The target is the ferric uptake regulation protein from Alphaproteobacteria.

Target sequence: MTDIIREKFEKAQIRVTPQRALIVETIMESSDHPDADLIYRRAIQKDSSVSVATTYRTLNLLEEAGILRKLNMQDGKVRYEIEREDHNHLVDVENERIHEFKDERLGALMREIVGNMGYDVESFRVEVVGKKRGNTECGCIQIKVY

Starting binder: SELLEALEKEYGKDLDRILYFGMRNGFEDEFRALMNKLEERYEKIKDPKEKEKFLKFALKELKKLKKKNKKEVKKRNQ

Computed backbone of the complex, before any changes:
Amino acid sequence: MTDIIREKFEKAQIRVTPQRALIVETIMESSDHPDADLIYRRAIQKDSSVSVATTYRTLNLLEEAGILRKLNMQDGKVRYEIEREDHNHLVDVENERIHEFKDERLGALMREIVGNMGYDVESFRVEVVGKKRGNTECGCIQIKVY
Amino acid sequence: SELLEALEKEYGKDLDRILYFGMRNGFEDEFRALMNKLEERYEKIKDPKEKEKFLKFALKELKKLKKKNKKEVKKRNQ
């Protein structure tokens, strides 16, 4: 477990236990934004004593503490990632993909808008639901704002 | 959570199946809300016999929520 994540545990006043550390490391090693089922399956491969209840408790604790972020998908399934500053998502619901993006112009615009309101930006997050060009004939997609 | 630990100790298999269902099908928030509500009540019970009786009640409530959400999953798939 990295020093950055350990600092997040300390800031949130959460005791680091071996199983909590394992679940965090499982998510960190995953590049595919895993859901709770996949996190559990990967965790038990490393430590077969991990229970479903432990995984449930740990994900809830970490999400409430702001260490994990939930990503809501169209079918009600929830995916997880480690909370990070300045990361944005493009959700391709049709192809079930999540793309991450960064652009300095977005931050500059947010600082300008919020600054004109008399505030400094501490953080922001943008989630865009998009449709890949060339797939315009699929009428089965209903776009929801996340 | 004192309630979750007690449920796991007494009804671990049933609890695991209910929680796994919620995790697999995206109902974590509903189960969390119910668990928090039940925890608030559990913490106020001082009599050990009433605590044990409450565990059965809590498991029953969790099973009811799973049953409700199981119908929702079927609607999604068909």

Every structure and effect described here comes from a computer prediction, and none has been measured.

## Design 1: L19F and D29Q

In the starting binder, Leu19 on helix 2 rests against the target's Ala53 and Tyr56, and Asp29 on helix 3 forms a salt bridge with the target's Lys70. Together, the mutations are predicted to be harmful, so the starting binder remains the current lead. There is no reliable bound structure to inspect. The ring may be too bulky, or the neutral glutamine may be a poorer partner for Lys70.

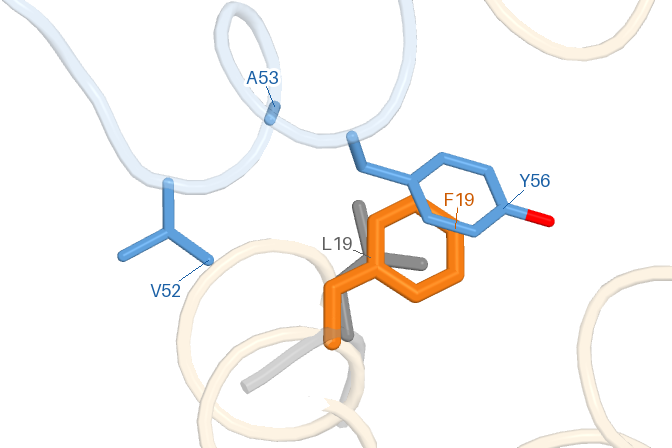
L19F beside the target's Val52, Ala53 and Tyr56, with the old side chain in gray, the new one in orange and target residues in blue. Only one of the repeated predictions is pictured each time, with dashes for its possible hydrogen bonds; the text counts only contacts that most of the models share.

## Design 2: Y20H and N36D

The binder's Tyr20, on helix 2, hydrogen-bonds to the target's Asp37 and also touches Tyr40 and Val52. Asn36, on binder helix 3, has no consistent target contact. The predicted effect is positive, and both mutations pass into the current lead.

His20 keeps the hydrogen bond and the Val52 contact, and the binder's Met23 now reaches Asp37. Since Asp36 also stays off the target, histidine seems the likelier contributor, but neither mutation is tested alone.

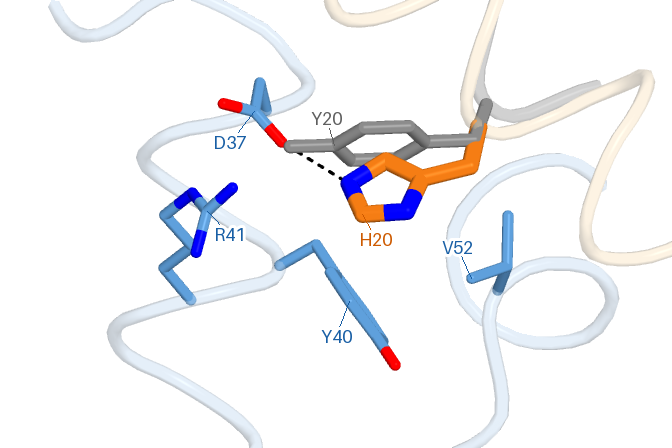
Y20H with the target's Asp37, Tyr40, Arg41 and Val52.

## Design 3: L4I and R24N

Leu4, on binder helix 1, lies against the target's Tyr56 and Arg57. Arg24, on binder helix 2, touches the target's Asp37 and sits near its similarly charged Arg41. The modelled interaction gets much weaker, and the pair is dropped. The binder cannot be placed with confidence. Either isoleucine's branch near the backbone or the loss of positive charge beside Asp37 could be responsible.

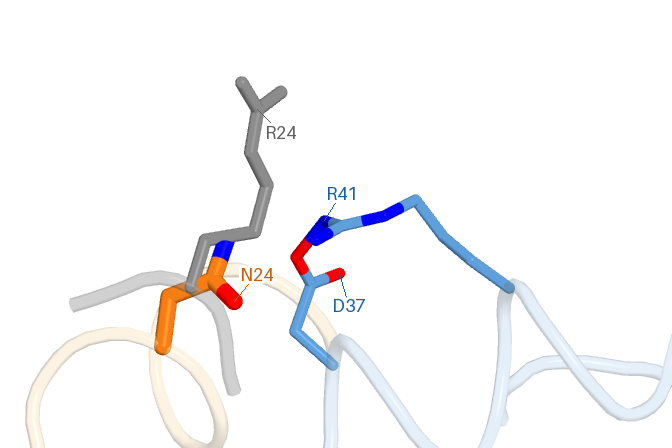
R24N next to the target's Asp37 and Arg41.

## Design 4: H20D

Aspartate replaces the binder's His20, which hydrogen-bonds to the target's Asp37 and touches Val52. This is computed to be highly unfavorable, so histidine stays. No dependable pose emerges, but charge repulsion is a reasonable inference: the mutation puts a carboxylate beside Asp37 and removes its hydrogen-bond donor.

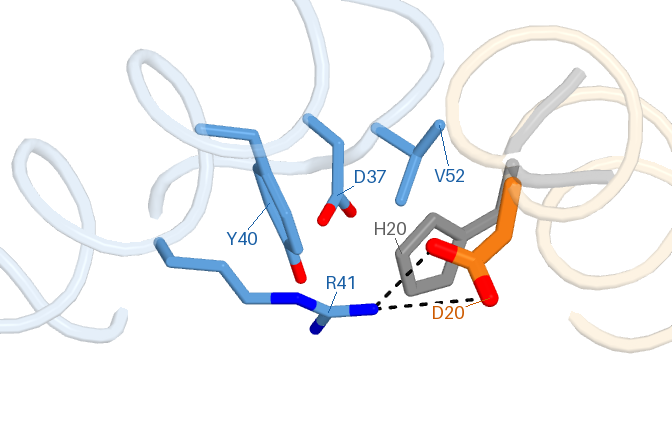
H20D among the target's Asp37, Tyr40, Arg41 and Val52.

## Design 5: M23F

Met23, on binder helix 2, sits in a patch formed by the target's Ala36, Asp37, Val52, Thr55 and Tyr56. Phenylalanine is predicted to be helpful here, and this design becomes the current lead.

Phe23 retains those neighbors and adds the target's Tyr40, while the binder's Glu28 comes against the target's Val78. A broad, rigid, nonpolar ring probably fills this largely hydrophobic patch better than a flexible methionine.

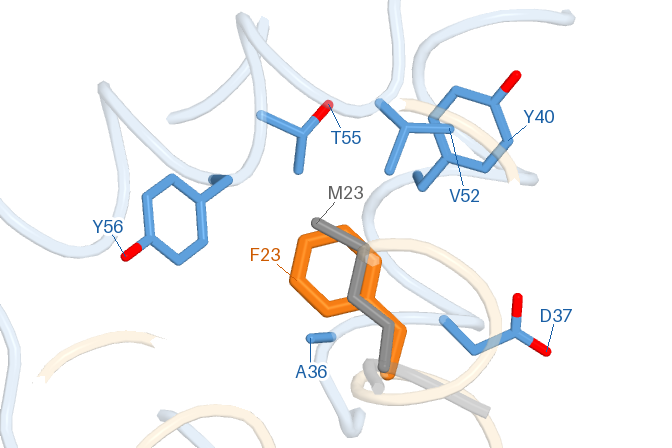
M23F surrounded by the target's Ala36, Asp37, Tyr40, Val52, Thr55 and Tyr56.

## Design 6: R24H

The binder's Arg24, still against the target's Asp37 and near Arg41, now changes on its own. The predicted effect is strongly negative, and arginine is retained. The bound arrangement is uncertain. Histidine is shorter and mostly neutral, so it may give up an attraction to Asp37 that outweighs any repulsion from Arg41.

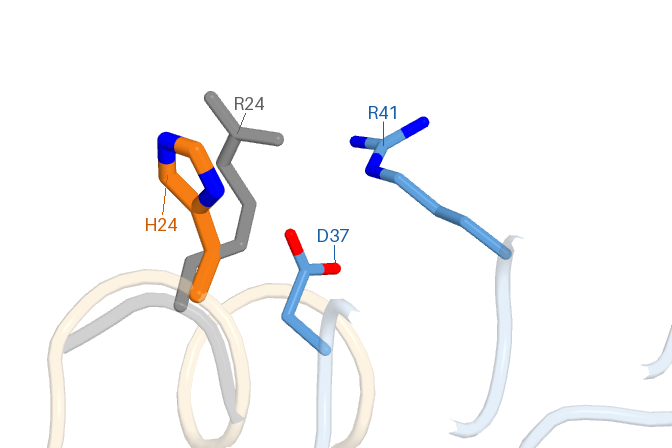
R24H beside the target's Asp37 and Arg41.

## Design 7: H20R

Arginine takes the place of the binder's His20, with its hydrogen bond to the target's Asp37 and its contact with Val52. The modelled interaction gets much stronger, making this the current lead.

Arg20 forms a salt bridge with Asp37 and lies along the target's Tyr40 and Val52, despite the nearby positive charge of Arg41. Other contacts rearrange: for example, the binder's Phe23 leaves Tyr40, and its Glu8 loses a salt bridge to the target's Arg57. Charge pairing with Asp37 would explain the order at position 20, with arginine ahead of tyrosine and histidine, and aspartate far behind histidine.

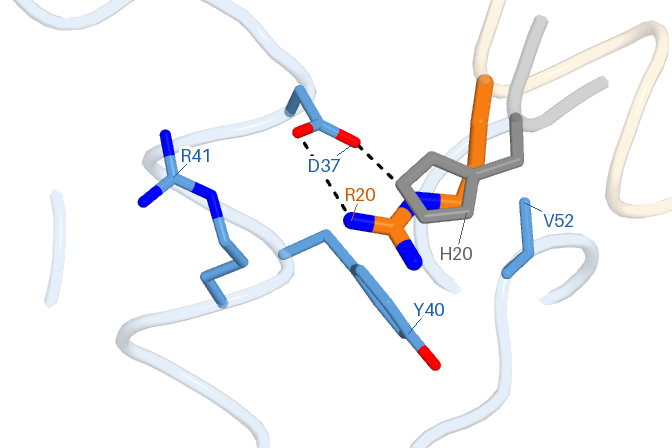
H20R with the target's Asp37, Tyr40, Arg41 and Val52.

## Design 8: L4I and R24E

In the current lead, Leu4 touches the target's Ala53, Tyr56 and Arg57, and the binder's Arg24 makes a salt bridge with Asp37. The combination is predicted to be very damaging and is discarded.

Ile4 holds on to Tyr56 and Arg57 but loses Ala53, and Glu24 puts a negative charge against Asp37. The charge reversal is the likelier cause, given the result for R24H, although a cost from L4I cannot be excluded.

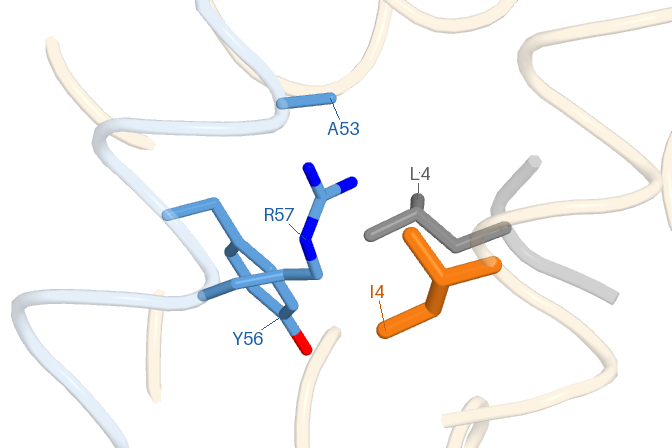
L4I against the target's Ala53, Tyr56 and Arg57.

## Design 9: F23H

The binder's Phe23 now contacts the target's Ala36, Asp37, Val52, Thr55 and Tyr56. Swapping it for histidine is computed to be very unfavorable, and the current lead stands. With no trustworthy pose, the reason is a guess: a smaller, polar ring would fill the patch less well and be costlier to take out of water.

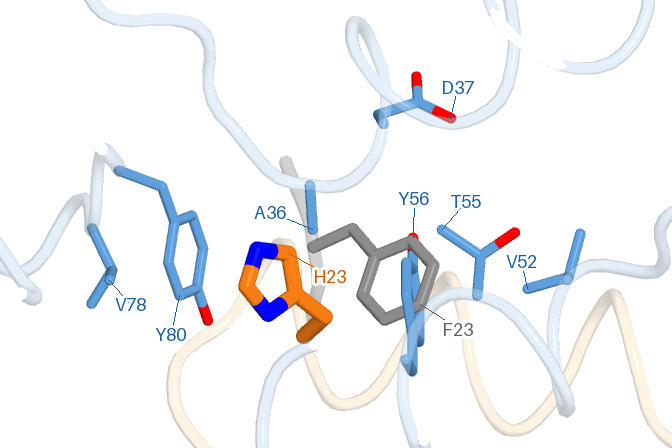
F23H near target residues including Ala36, Asp37, Val52, Thr55 and Tyr56.

## Design 10: F23Y

This mutation adds a hydroxyl to the binder's Phe23, in the same patch between the target's Ala36 and Tyr56. It is predicted to be severely harmful, so phenylalanine stays.

Tyr23 touches only Ala36 and Tyr56, and the binder's Leu19 comes away from Tyr56. The site seems to lack room or a partner for the hydroxyl. Along with the methionine and histidine results, this suggests a preference for a large, wholly nonpolar side chain.

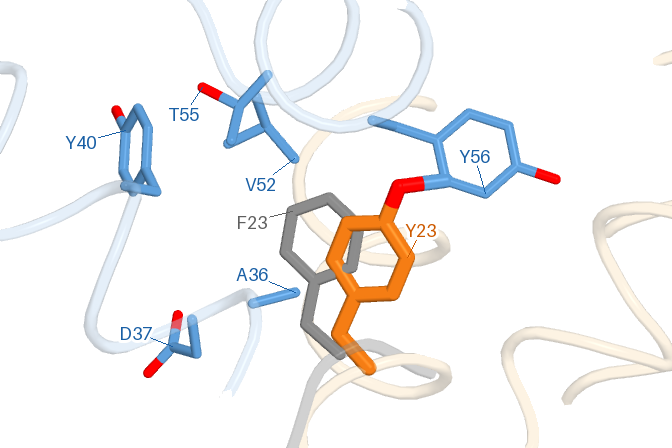
F23Y amid the target's Ala36, Asp37, Tyr40, Val52, Thr55 and Tyr56.

## Design 11: L4D

The binder's Leu4, which covers the target's Ala53, Tyr56 and Arg57, becomes aspartate. The modelled interaction gets far weaker, and the mutation is left behind. No convincing complex is obtained. Aspartate could in principle pair with Arg57, but this spot probably depends on nonpolar packing that a short, charged side chain cannot supply.

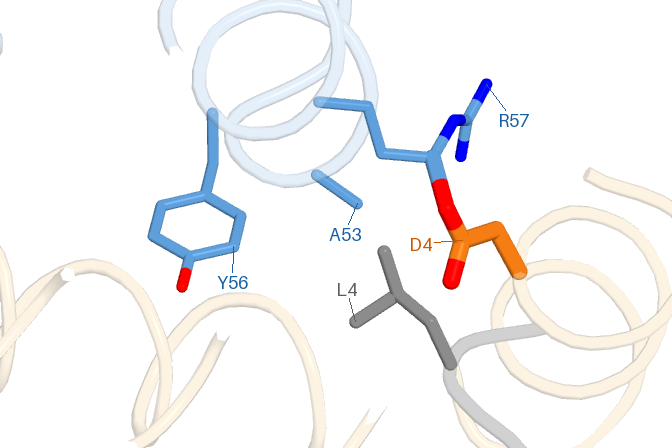
L4D with the target's Ala53, Tyr56 and Arg57.

## Design 12: M35I

Met35, on binder helix 3, only grazes the target's Tyr56. Isoleucine is predicted to be tolerated, with essentially no change, so the current lead keeps methionine. Ile35 sits more fully against Tyr56, while the binder's Leu4 loses touch with the target's Ala53. The gain and the loss may cancel.

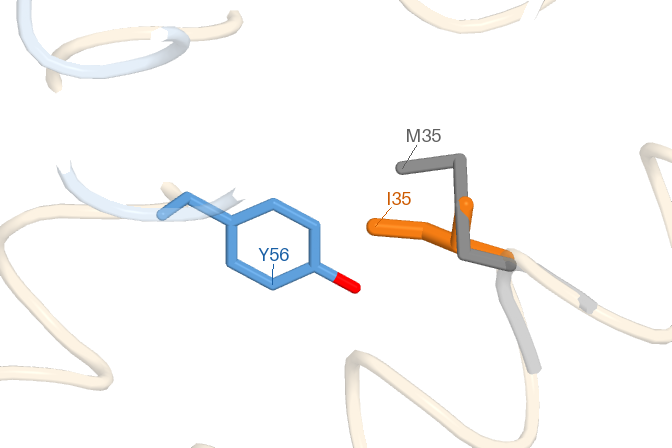
M35I beside the target's Tyr56.

## Design 13: L19F and R32F

The binder's Leu19 now rests on the target's Val52 and Tyr56. Arg32, on binder helix 3, touches the target's Asn60 and forms salt bridges with Glu63 and Glu64. With phenylalanine at both positions, the predicted effect is sharply negative, and neither is kept. The binder's placement is unresolved. Phe32 cannot form salt bridges and Phe19 may crowd its neighbors, but this design does not separate those costs.

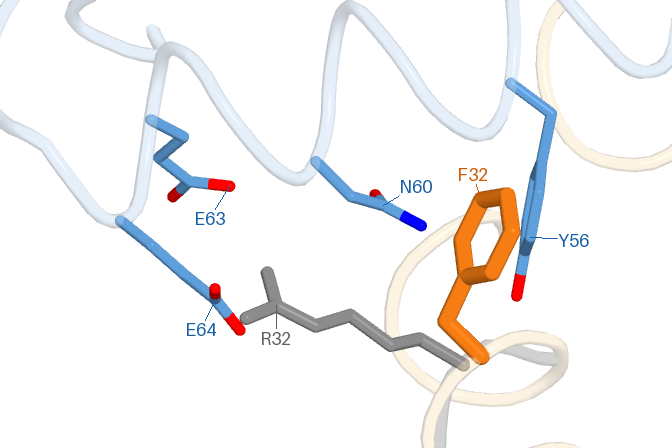
R32F laid onto the earlier design's pose, with the target's Tyr56, Asn60, Glu63 and Glu64.

## Design 14: G26Q and R76Q

Gly26, in a binder loop, brushes the target's Gly76, Lys77 and Val78. Arg76, on binder helix 4, also touches the target's Gly76. These mutations are computed to be unfavorable together and are not carried forward.

Gln26 lies against Lys77 and hydrogen-bonds to the backbone of Val78, while Gln76 makes no lasting contact. Elsewhere, the binder's Arg24 loses its salt bridge to the target's Asp37, and its Glu28 loses a hydrogen bond to the target's Tyr80. The new loop contacts may not repay these losses, though which mutation is responsible is unclear.

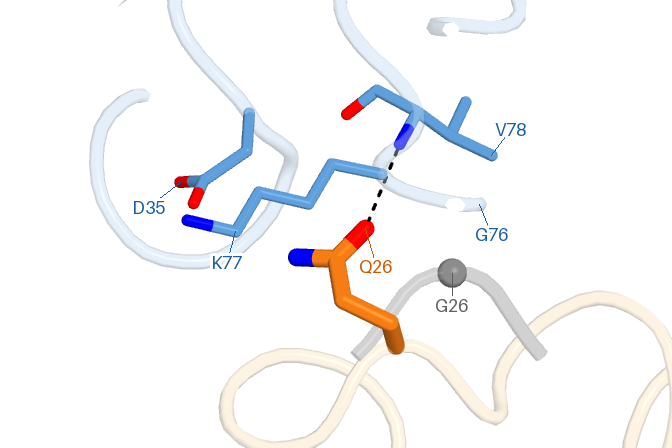
G26Q alongside the target's Asp35, Gly76, Lys77 and Val78.

## Design 15: M35V

Valine replaces the binder's Met35, at the fringe of the target's Tyr56. The modelled interaction gets weaker, and methionine remains.

Val35 hardly reaches Tyr56, and the target's Ala53 trades contact with the binder's Leu4 for contact with Leu19. Valine may disturb the packing as isoleucine does, while being too short to compensate at Tyr56. These small shifts are not a firm explanation.

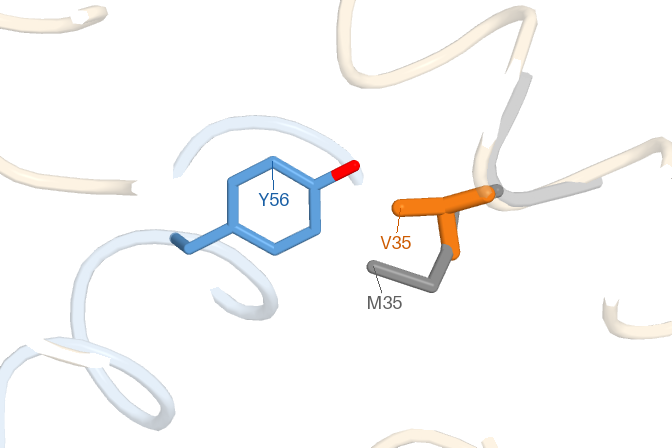
M35V near the target's Tyr56.

## Design 16: D16I

Asp16, on binder helix 2, sits against the target's Val52. Isoleucine is predicted to be highly damaging and is not adopted. No reliable pose results, and the contact with Val52 does not explain the outcome. In the starting binder, Asp16 hydrogen-bonds to the backbone of the target's Ala53, so a small polar residue may suit this spot.

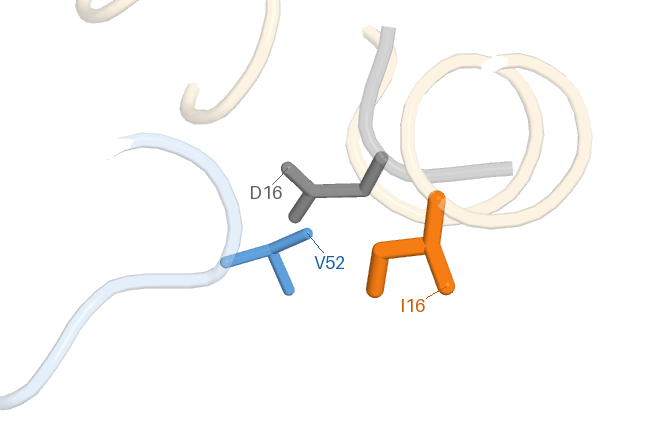
D16I next to the target's Val52.

## Design 17: R32F

Here the only mutation is at the binder's Arg32, which contacts the target's Asn60 and pairs with Glu63 and Glu64. The predicted effect is strongly negative, leaving the current lead in place.

Phe32 settles against the target's Tyr56, Arg57 and Asn60, and the binder shifts. Its Leu4, Glu8 and Leu19 lose the target's Tyr56, Ala53 and Val52, respectively, while other contacts form. The salt bridges probably help hold the binder in register, and R32F alone could account for the outcome of design 13.

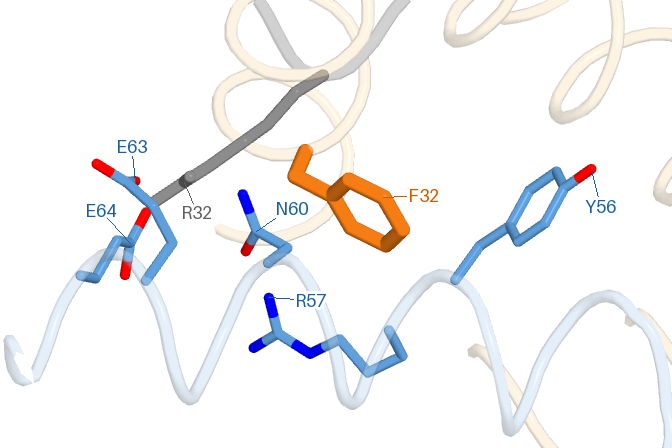
R32F with the target's Tyr56, Arg57, Asn60, Glu63 and Glu64.

## Design 18: E8D and E28Q

Glu8, on binder helix 1, hydrogen-bonds to the target's Ser51 and touches Ala53. Glu28, on binder helix 3, hydrogen-bonds to the target's Tyr80. The pair is predicted to be harmless but brings no clear gain, so the current lead is unchanged.

Asp8 keeps the Ala53 contact without the bond to Ser51, and Gln28 still bonds to Tyr80. Unless the two effects offset each other, neither the Ser51 bond nor the charge at position 28 seems essential.

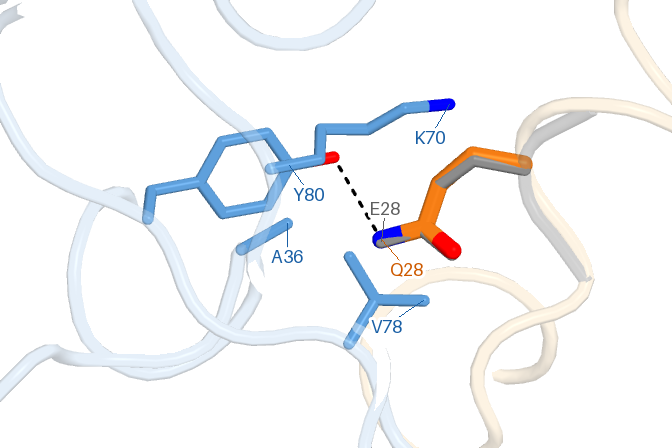
E28Q near the target's Ala36, Lys70, Val78 and Tyr80.

## What the predictions favor

The best binder overall is design 7, which carries Y20R, M23F and N36D relative to the start. Its interface is modelled with confidence, and its predicted interaction is much stronger than the starting binder's.

Final binder: SELLEALEKEYGKDLDRILRFGFRNGFEDEFRALMDKLEERYEKIKDPKEKEKFLKFALKELKKLKKKNKKEVKKRNQ

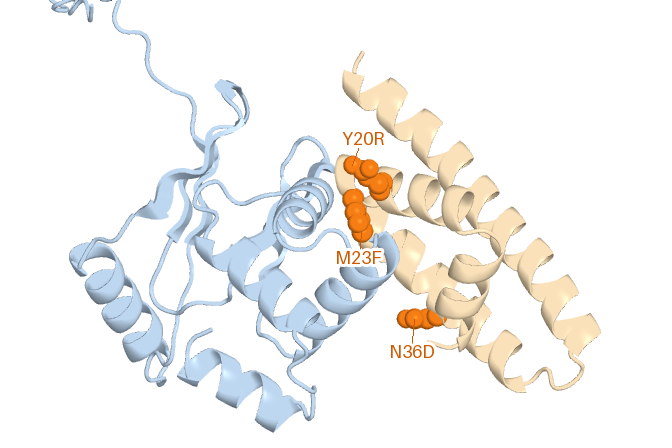
The whole final complex, with the target in pale blue, the binder in pale orange and the side chains that differ from the start as orange spheres.

The predictions favor a nonpolar center flanked by arginines that meet the target's acidic residues. In the center, binder position 23 does best with phenylalanine against the target's Ala36, Val52, Thr55 and Tyr56, and leucines at binder positions 4 and 19 extend the packing around Tyr56. On one side, the binder's Arg20 and Arg24 pair with the target's Asp37. On the other, its Arg32 pairs with the target's Glu63 and Glu64. The binder's Asp16 is also worth keeping, for less obvious reasons.

The changes to avoid in the binder, by these predictions, are polar rings at 23, aspartate at 4 or 20, isoleucine at 16, and the loss of arginine at 24 or 32. The case against L4I, L19F, D29Q, G26Q and R76Q is less certain, because each appears only with another mutation. There is more freedom at the edges, where aspartate at 8 together with glutamine at 28 is predicted to be tolerated, and position 35 accepts isoleucine but fares worse with the smaller valine.